The target is an integral membrane sensor signal transduction histidine kinase from Enterobacteriaceae.

Target sequence: MLEELSLHEALHHLVNEFAFAERGIRCHFDYRLPTPPESETLVFTLYRLLQELLNNVCKHANASEVTILLCQRHARLYLEVHDNGSGISPQQQPGFGIQGMRERVSALGGELTLESLPGTRVIVNLPTNLQQTPL

Starting binder sequence: SSAERTRRSYIKFLMSQPGMSRKEAERVVRIGDPEMNGDLSEAEREAGRKEVREVNARIRALRERQRAAAEAQ

Predicted structure:
Amino acid sequence: MLEELSLHEALHHLVNEFAFAERGIRCHFDYRLPTPPESETLVFTLYRLLQELLNNVCKHANASEVTILLCQRHARLYLEVHDNGSGISPQQQPGFGIQGMRERVSALGGELTLESLPGTRVIVNLPTNLQQTPL
Amino acid sequence: SSAERTRRSYIKFLMSQPGMSRKEAERVVRIGDPEMNGDLSEAEREAGRKEVREVNARIRALRERQRAAAEAQ
Repeated sequence: MLEELSLHEALHHLVNEFAFAERGIRCHFDYRLPTPPESETLVFTLYRLLQELLNNVCKHANASEVTILLCQRHARLYLEVHDNGSGISPQQQPGFGIQGMRERVSALGGELTLESLPGTRVIVNLPTNLQQTPL
Repeated sequence: SSAERTRRSYIKFLMSQPGMSRKEAERVVRIGDPEMNGDLSEAEREAGRKEVREVNARIRALRERQRAAAEAQ
């Protein structure tokens, strides 16, 4: 059952706001979640992560394509954003907000992986059922 | 901040939905944003989740009515 305010609709709206076609970037959004996450915190966090990652593509990648995959394996969600741009060296990561994203992901029990070559690929995994964690 | 940019973008999305008020959109964001929901009691979190489910159900029903009306033409 699809909910009208689901993560899927929110993320499509977000992608549309970037207007990738007008920037000369082909965007492929592949949403494969069997059901939307029920946690409002998870929904907001995924929305924020995608916004930050796509902003980096627009500002830094000099890319002509970006692919977004959101899927689930077992009890974990995977968000992958991969562009065919110039890539990010390890020395450049602090300027791309990666550490802040990594901290937010880790606080929710997830992990962020950055691979560079070809382009930049960021893979985030998060548990599908967030547990409250003390600060 | 990046959180403020996200909140504005998400509110804009919510308000693009038929029948969504700004107060409802701000409530949805407050429940979801970790920077804003840390001070909520468990009762407040549960009430917020219920409110979000009710908003979702209302929007879904409105869209089904609009879809049915379009098919009847």

However plausible they look, all structures and binding effects here are computed predictions, not measurements.

## Positions 33 and 35

What happens when the starting binder, our first reference, takes the loop replacements Asp33 to Pro and Glu35 to Leu?

Prediction: The candidate is far inferior by the score and has no reliable pose. In the reference, Asp33 rests against target Phe44, and Glu35 forms a salt bridge with target Arg48. Leucine cannot pair with that charge, and proline restricts the backbone, so either could be responsible.

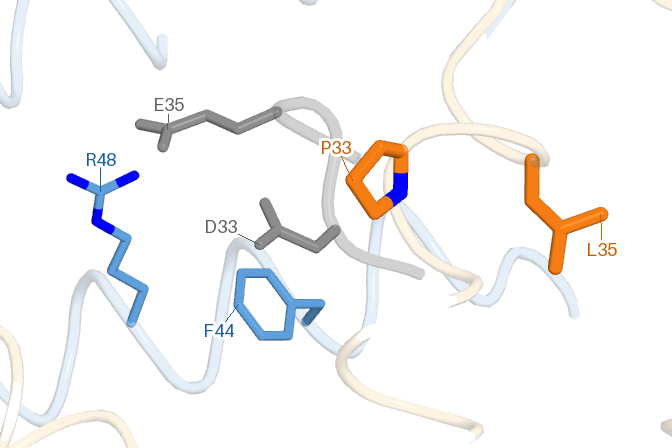
Asp33 to Pro and Glu35 to Leu near target Phe44 and Arg48, with old side chains gray, new ones orange and target residues blue. Each close-up shows one of several predicted models, with close polar atoms joined by dashes; the discussion ignores those that don't recur across predictions.

## Positions 14, 35 and 52

How does the binder fare with Leu14 to Lys, Glu35 to Asp and Val52 to Ala?

Prediction: It is much less likely to bind, by the model, which cannot place it confidently. Aspartate keeps the charge but may not reach target Arg48, and alanine offers target Glu40 less surface than valine does. Binder Leu14 has no lasting target contact, though lysine there could disturb the fold.

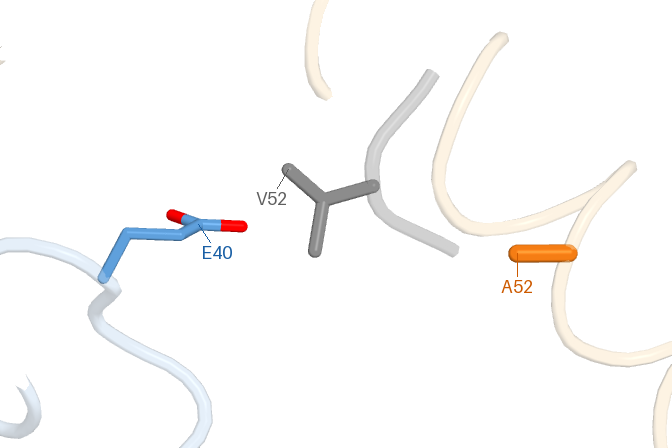
Val52 to Ala beside target Glu40, overlaid on the reference pose.

## Position 6

What does Thr6 to Ala do in the binder's first helix?

Prediction: It is expected to hurt greatly, leaving the pose uncertain. Threonine nestles against target Phe44, Tyr47 and Arg48 and hydrogen-bonds to Gln51. Alanine lacks both its hydroxyl and its branching methyl, which suggests that this site needs their combination of polarity and shape.

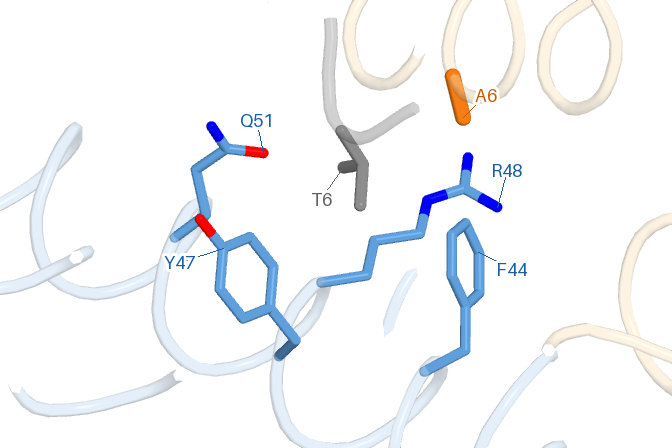
Thr6 to Ala among target Phe44, Tyr47, Arg48 and Gln51.

## Positions 5 and 59

What follows from the binder replacements Arg5 to Gln and Ile59 to Val?

Prediction: The candidate is superior by the score and becomes the reference. Arg5 only grazes target Gln51 and Asn55, whereas the shorter, neutral glutamine settles against Gln51. In the third helix, valine gives up isoleucine's steady contact with target Leu5. The closer fit at position 5 may be the benefit, but neither replacement is tested alone.

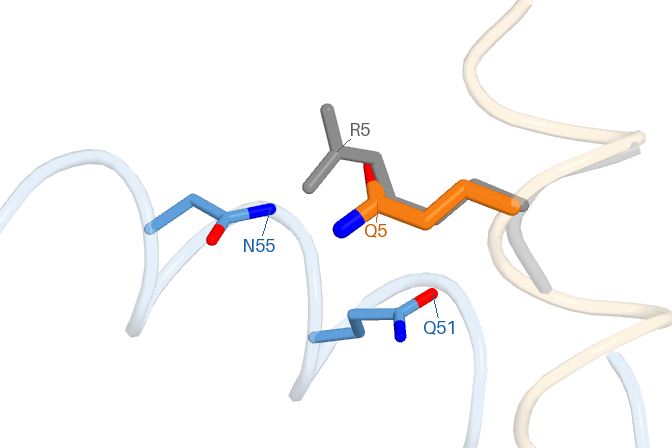
Arg5 to Gln near target Gln51 and Asn55.

## Positions 10 and 37

How do Tyr10 to Leu and Asn37 to Phe affect the binder?

Prediction: It is predicted to bind more weakly, so the reference stays. Leucine keeps tyrosine's contacts with target Phe44 and Tyr47 but not Ala10. Phenylalanine forfeits asparagine's hydrogen bond to target Thr41 and merely brushes target Leu135.

Binder Val28 and Val29 gain contacts with target Met1 and Phe44, respectively. These apparently fail to offset the losses, which include the bond from binder Gly32's backbone to target Thr41 and binder Lys12's salt bridge with target Glu17.

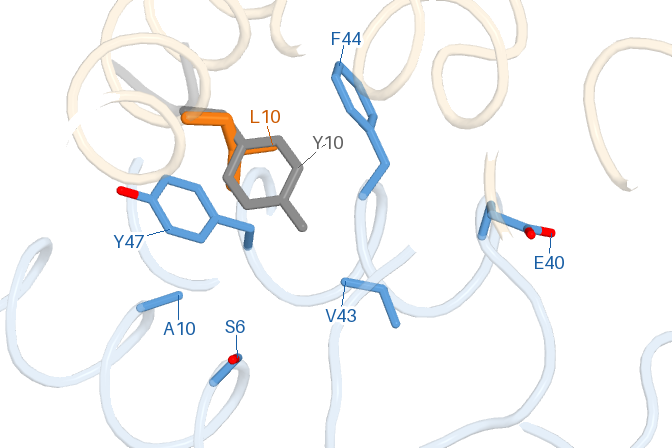
Tyr10 to Leu near target Ala10, Phe44 and Tyr47.

## Positions 2, 12 and 49

What if the binder takes Ser2 to Asn, Lys12 to Leu and Arg49 to Met?

Prediction: These replacements are expected to hurt badly, and no dependable pose emerges. In the reference, Ser2 hydrogen-bonds to target Glu52, Lys12 pairs with target Glu17, and Arg49 only skims target Glu38. Leucine cannot supply the salt bridge, a plausible cause among three.

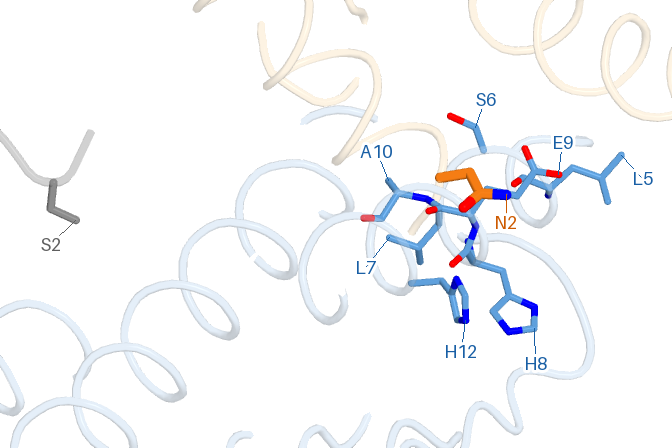
Ser2 to Asn overlaid on the reference pose, with target residues including Leu5, His8, Glu9 and His12.

## Positions 10, 49 and 60

Where do Tyr10 to Phe, Arg49 to Gln and Arg60 to Gly leave the binder?

Prediction: It is predicted to bind more tightly, and all three enter the reference. Phenylalanine preserves the ring's contacts with target Ala10, Phe44 and Tyr47. Where Arg49 hardly meets target Glu38, glutamine lies against target Ser39 and Glu40 and hydrogen-bonds to Glu40's backbone. Gly60 lightly touches target residues 3 to 5, where arginine has no steady contact. Gln49 adds the clearest interactions, but the credit belongs to the set.

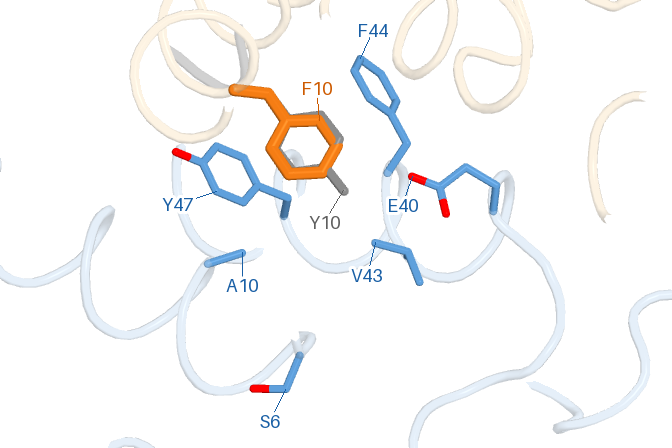
Tyr10 to Phe near target Ala10, Phe44 and Tyr47.

## Position 28

What is the effect of Val28 to Glu in the binder's second helix?

Prediction: The candidate is far less likely to bind, by the model, and its placement is unresolved. Valine makes only glancing contact with target Glu40, so little direct packing is at stake. A new negative charge may repel that glutamate or unsettle the binder's own fold.

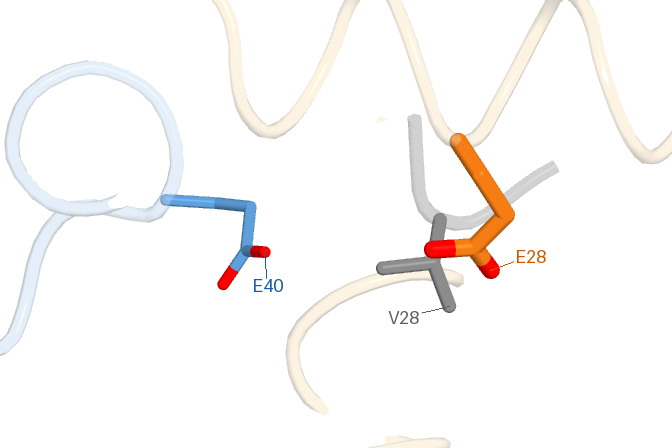
Val28 to Glu beside target Glu40, overlaid on the reference pose.

## Positions 5, 10 and 28

How does the binder respond to Gln5 to Pro, Phe10 to Tyr and Val28 to Ile?

Prediction: It is markedly inferior by the score, and its pose shifts. Proline loosens the contact with target Gln51. Tyrosine keeps target Phe44 and Tyr47 and hydrogen-bonds to Glu40, but leaves Ala10. Isoleucine, like valine, scarcely reaches target Glu40.

Binder Ser2 also loses its bond to target Glu52, and binder Pro34 its contact with Phe44. Proline may distort the first helix, though the cause is not isolated.

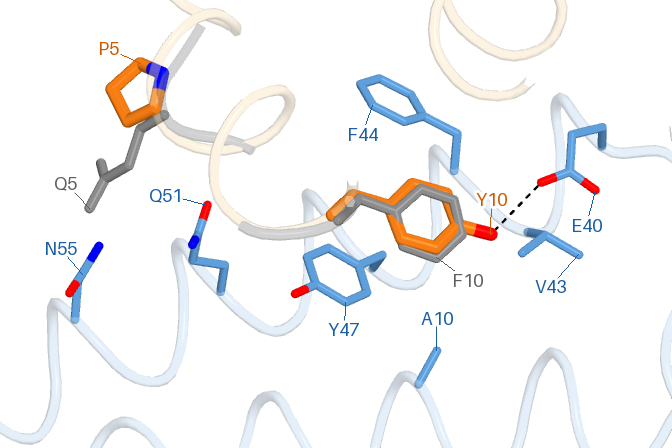
Phe10 to Tyr and Gln5 to Pro near target Glu40, Phe44, Tyr47 and Gln51.

## Position 34

What comes of Pro34 to Leu in the binder's loop?

Prediction: It is expected to hurt severely, with no trustworthy pose. Proline sits against target Thr41 and Phe44. Leucine is also nonpolar, but larger and more flexible, so proline's compact ring and hold on the loop's shape probably matter.

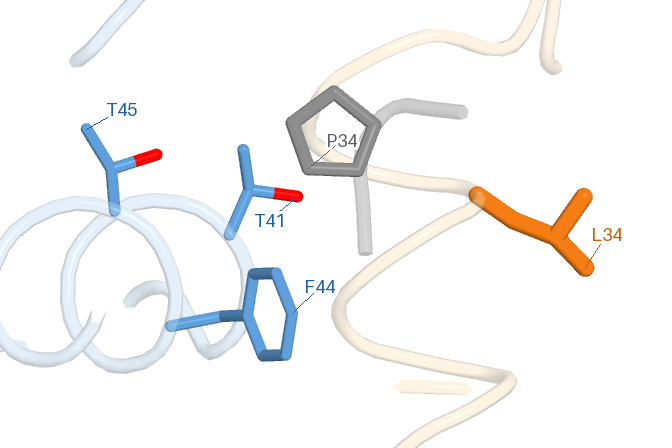
Pro34 to Leu near target Thr41, Phe44 and Thr45.

## Position 56

What does Asn56 to Tyr bring to the binder's third helix?

Prediction: The candidate is more likely to bind, by the model, and is the new reference. Tyrosine retains asparagine's packing and backbone hydrogen bond with target Leu5, and adds both packing and a hydrogen bond with target Glu40. Its long, hydroxyl-tipped ring seems suited to bridging these two parts of the target.

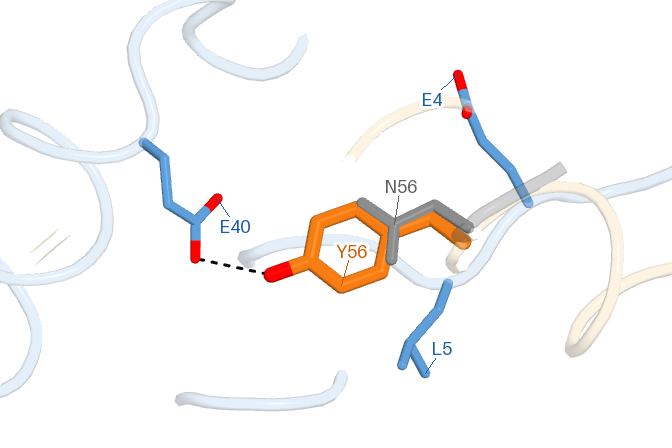
Asn56 to Tyr near target Glu4, Leu5 and Glu40.

## Position 2

How does the binder take Ser2 to Asp?

Prediction: It is about level by the score, and the reference stays. Serine's hydrogen bonds to target Arg48 and Glu52 give way to a negative charge close to Glu52, while binder Glu64 ends up near target Glu3. These contacts look unfavorable and do not explain the tie.

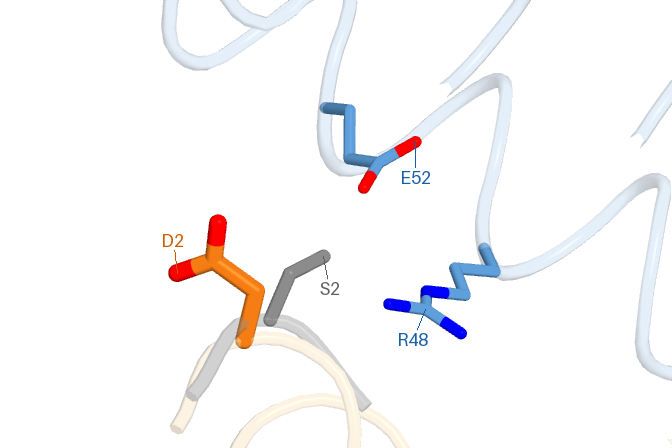
Ser2 to Asp near target Arg48 and Glu52.

## Positions 17 and 53

What results from the binder replacements Gln17 to Leu and Arg53 to Leu?

Prediction: Binding is predicted to be much weaker, without a settled pose. Gln17 leans on target Leu5 from a loop, and Arg53 just brushes target Glu4. Leucine might seem a natural partner for Leu5, so the contacts explain little, although losing a positive charge near Glu4 could contribute.

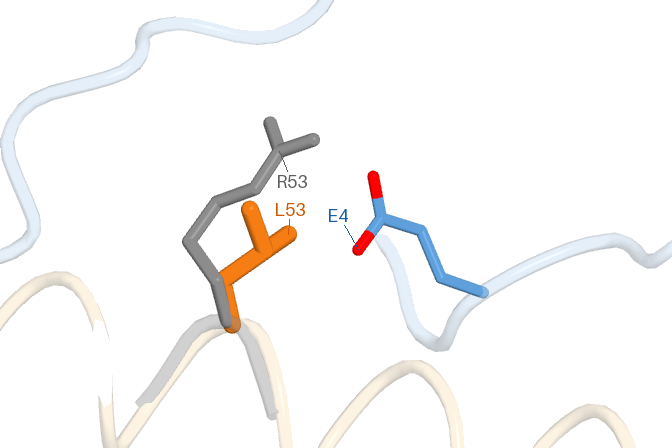
Arg53 to Leu beside target Glu4, overlaid on the reference pose.

## Positions 3, 9 and 38

How do Ala3 to Ser, Ser9 to Ala and Gly38 to Glu change the binder's prospects?

Prediction: The candidate is far inferior by the score and cannot be confidently positioned. Ser9 touches and hydrogen-bonds to target Tyr47, a bond that alanine's side chain cannot make. Ala3 only grazes target Arg48, and Gly38 has no stable contact but may give its loop needed flexibility. Their effects cannot be separated.

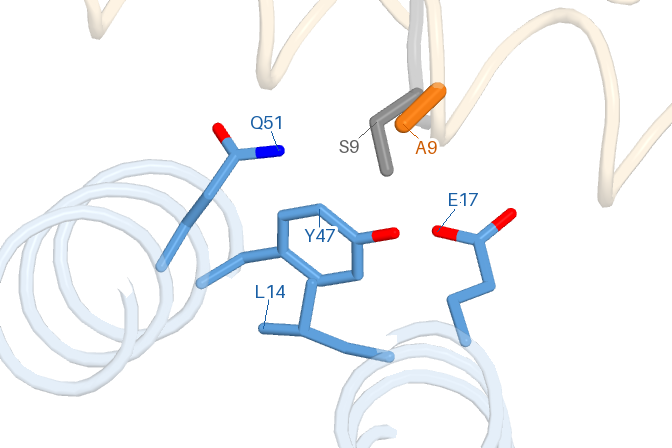
Ser9 to Ala near target Leu14, Glu17, Tyr47 and Gln51.

## Position 63

What happens with Arg63 to Tyr in the binder's third helix?

Prediction: The binder is much less likely to bind, by the model, and its pose is in doubt. Arginine forms a salt bridge with target Glu9, near the acidic Glu3 and Glu4. A neutral ring cannot replace that attraction, which probably accounts for the drop.

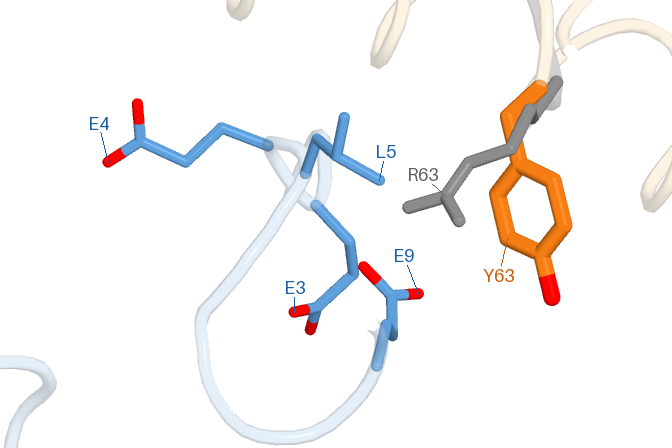
Arg63 to Tyr near target Glu3, Glu4, Leu5 and Glu9.

## Position 56 again

What does Tyr56 to Val do to the binder?

Prediction: It is expected to hurt greatly. Valine touches target Leu2, Glu4 and Leu5 but loses tyrosine's contacts with Glu40 and the backbone bond to Leu5. Binder Gln49 also lets go of target Ser39 and Glu40's backbone. Valine, like asparagine, appears too short to span the site.

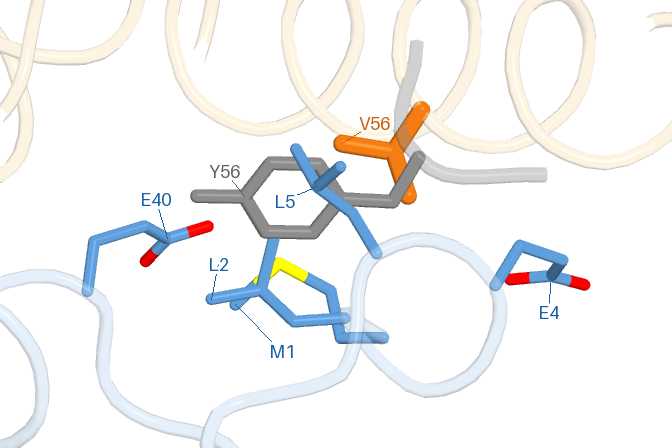
Tyr56 to Val near target Leu2, Glu4, Leu5 and Glu40.

## Positions 7 and 12

How does the binder do with Arg7 to Met and Lys12 to Tyr?

Prediction: It is predicted to bind far more weakly, with no convincing pose. Arg7 lies against target Phe44, and Lys12 pairs with target Glu17. Both positive charges disappear. Both candidates that remove Lys12 rank poorly, hinting that its salt bridge matters, but each carries other replacements.

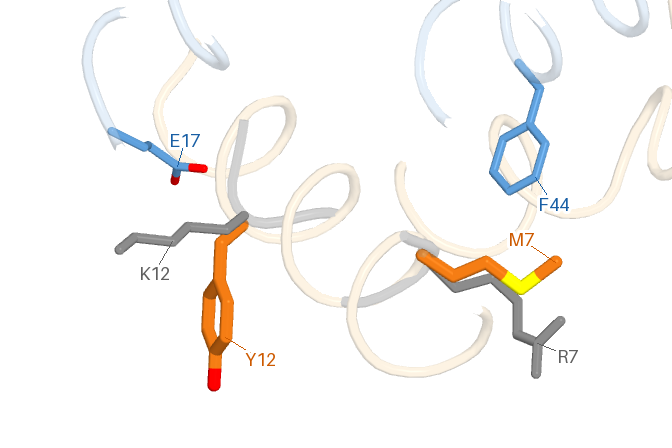
Arg7 to Met and Lys12 to Tyr near target Phe44 and Glu17.

## What the predictions favor

The best design carries Arg5 to Gln, Tyr10 to Phe, Arg49 to Gln, Asn56 to Tyr, Ile59 to Val and Arg60 to Gly. It is far superior to the start by the score, with a confidently modelled interface.

Final binder sequence: SSAEQTRRSFIKFLMSQPGMSRKEAERVVRIGDPEMNGDLSEAEREAGQKEVREVYARVGALRERQRAAAEAQ

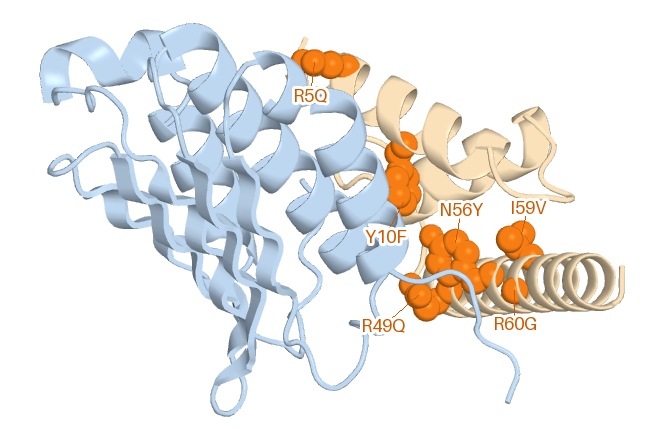
The whole final complex, with the target pale blue, the binder pale orange and side chains that differ from the start as orange spheres.

The predictions favor close packing around target Phe44 and Tyr47, supported by polar bonds. Single replacements argue most clearly for four binder residues: a small, branched, polar Thr6 reaching target Gln51; a compact Pro34 against target Thr41; a long, aromatic Tyr56 bridging target Leu5 and Glu40; and a positive Arg63 facing target Glu9.

Combined replacements more tentatively favor a ring at binder position 10 and neutral glutamines at 5 and 49. They also suggest keeping binder Lys12 and Glu35 opposite target Glu17 and Arg48, and the hydrogen bonds from binder Ser9 and Asn37 to target Tyr47 and Thr41. Binder position 2 tolerates aspartate.

The model disfavors shrinking binder residues 6 or 56, removing salt bridges, placing glutamate at binder position 28 and, less certainly, putting proline in the first helix.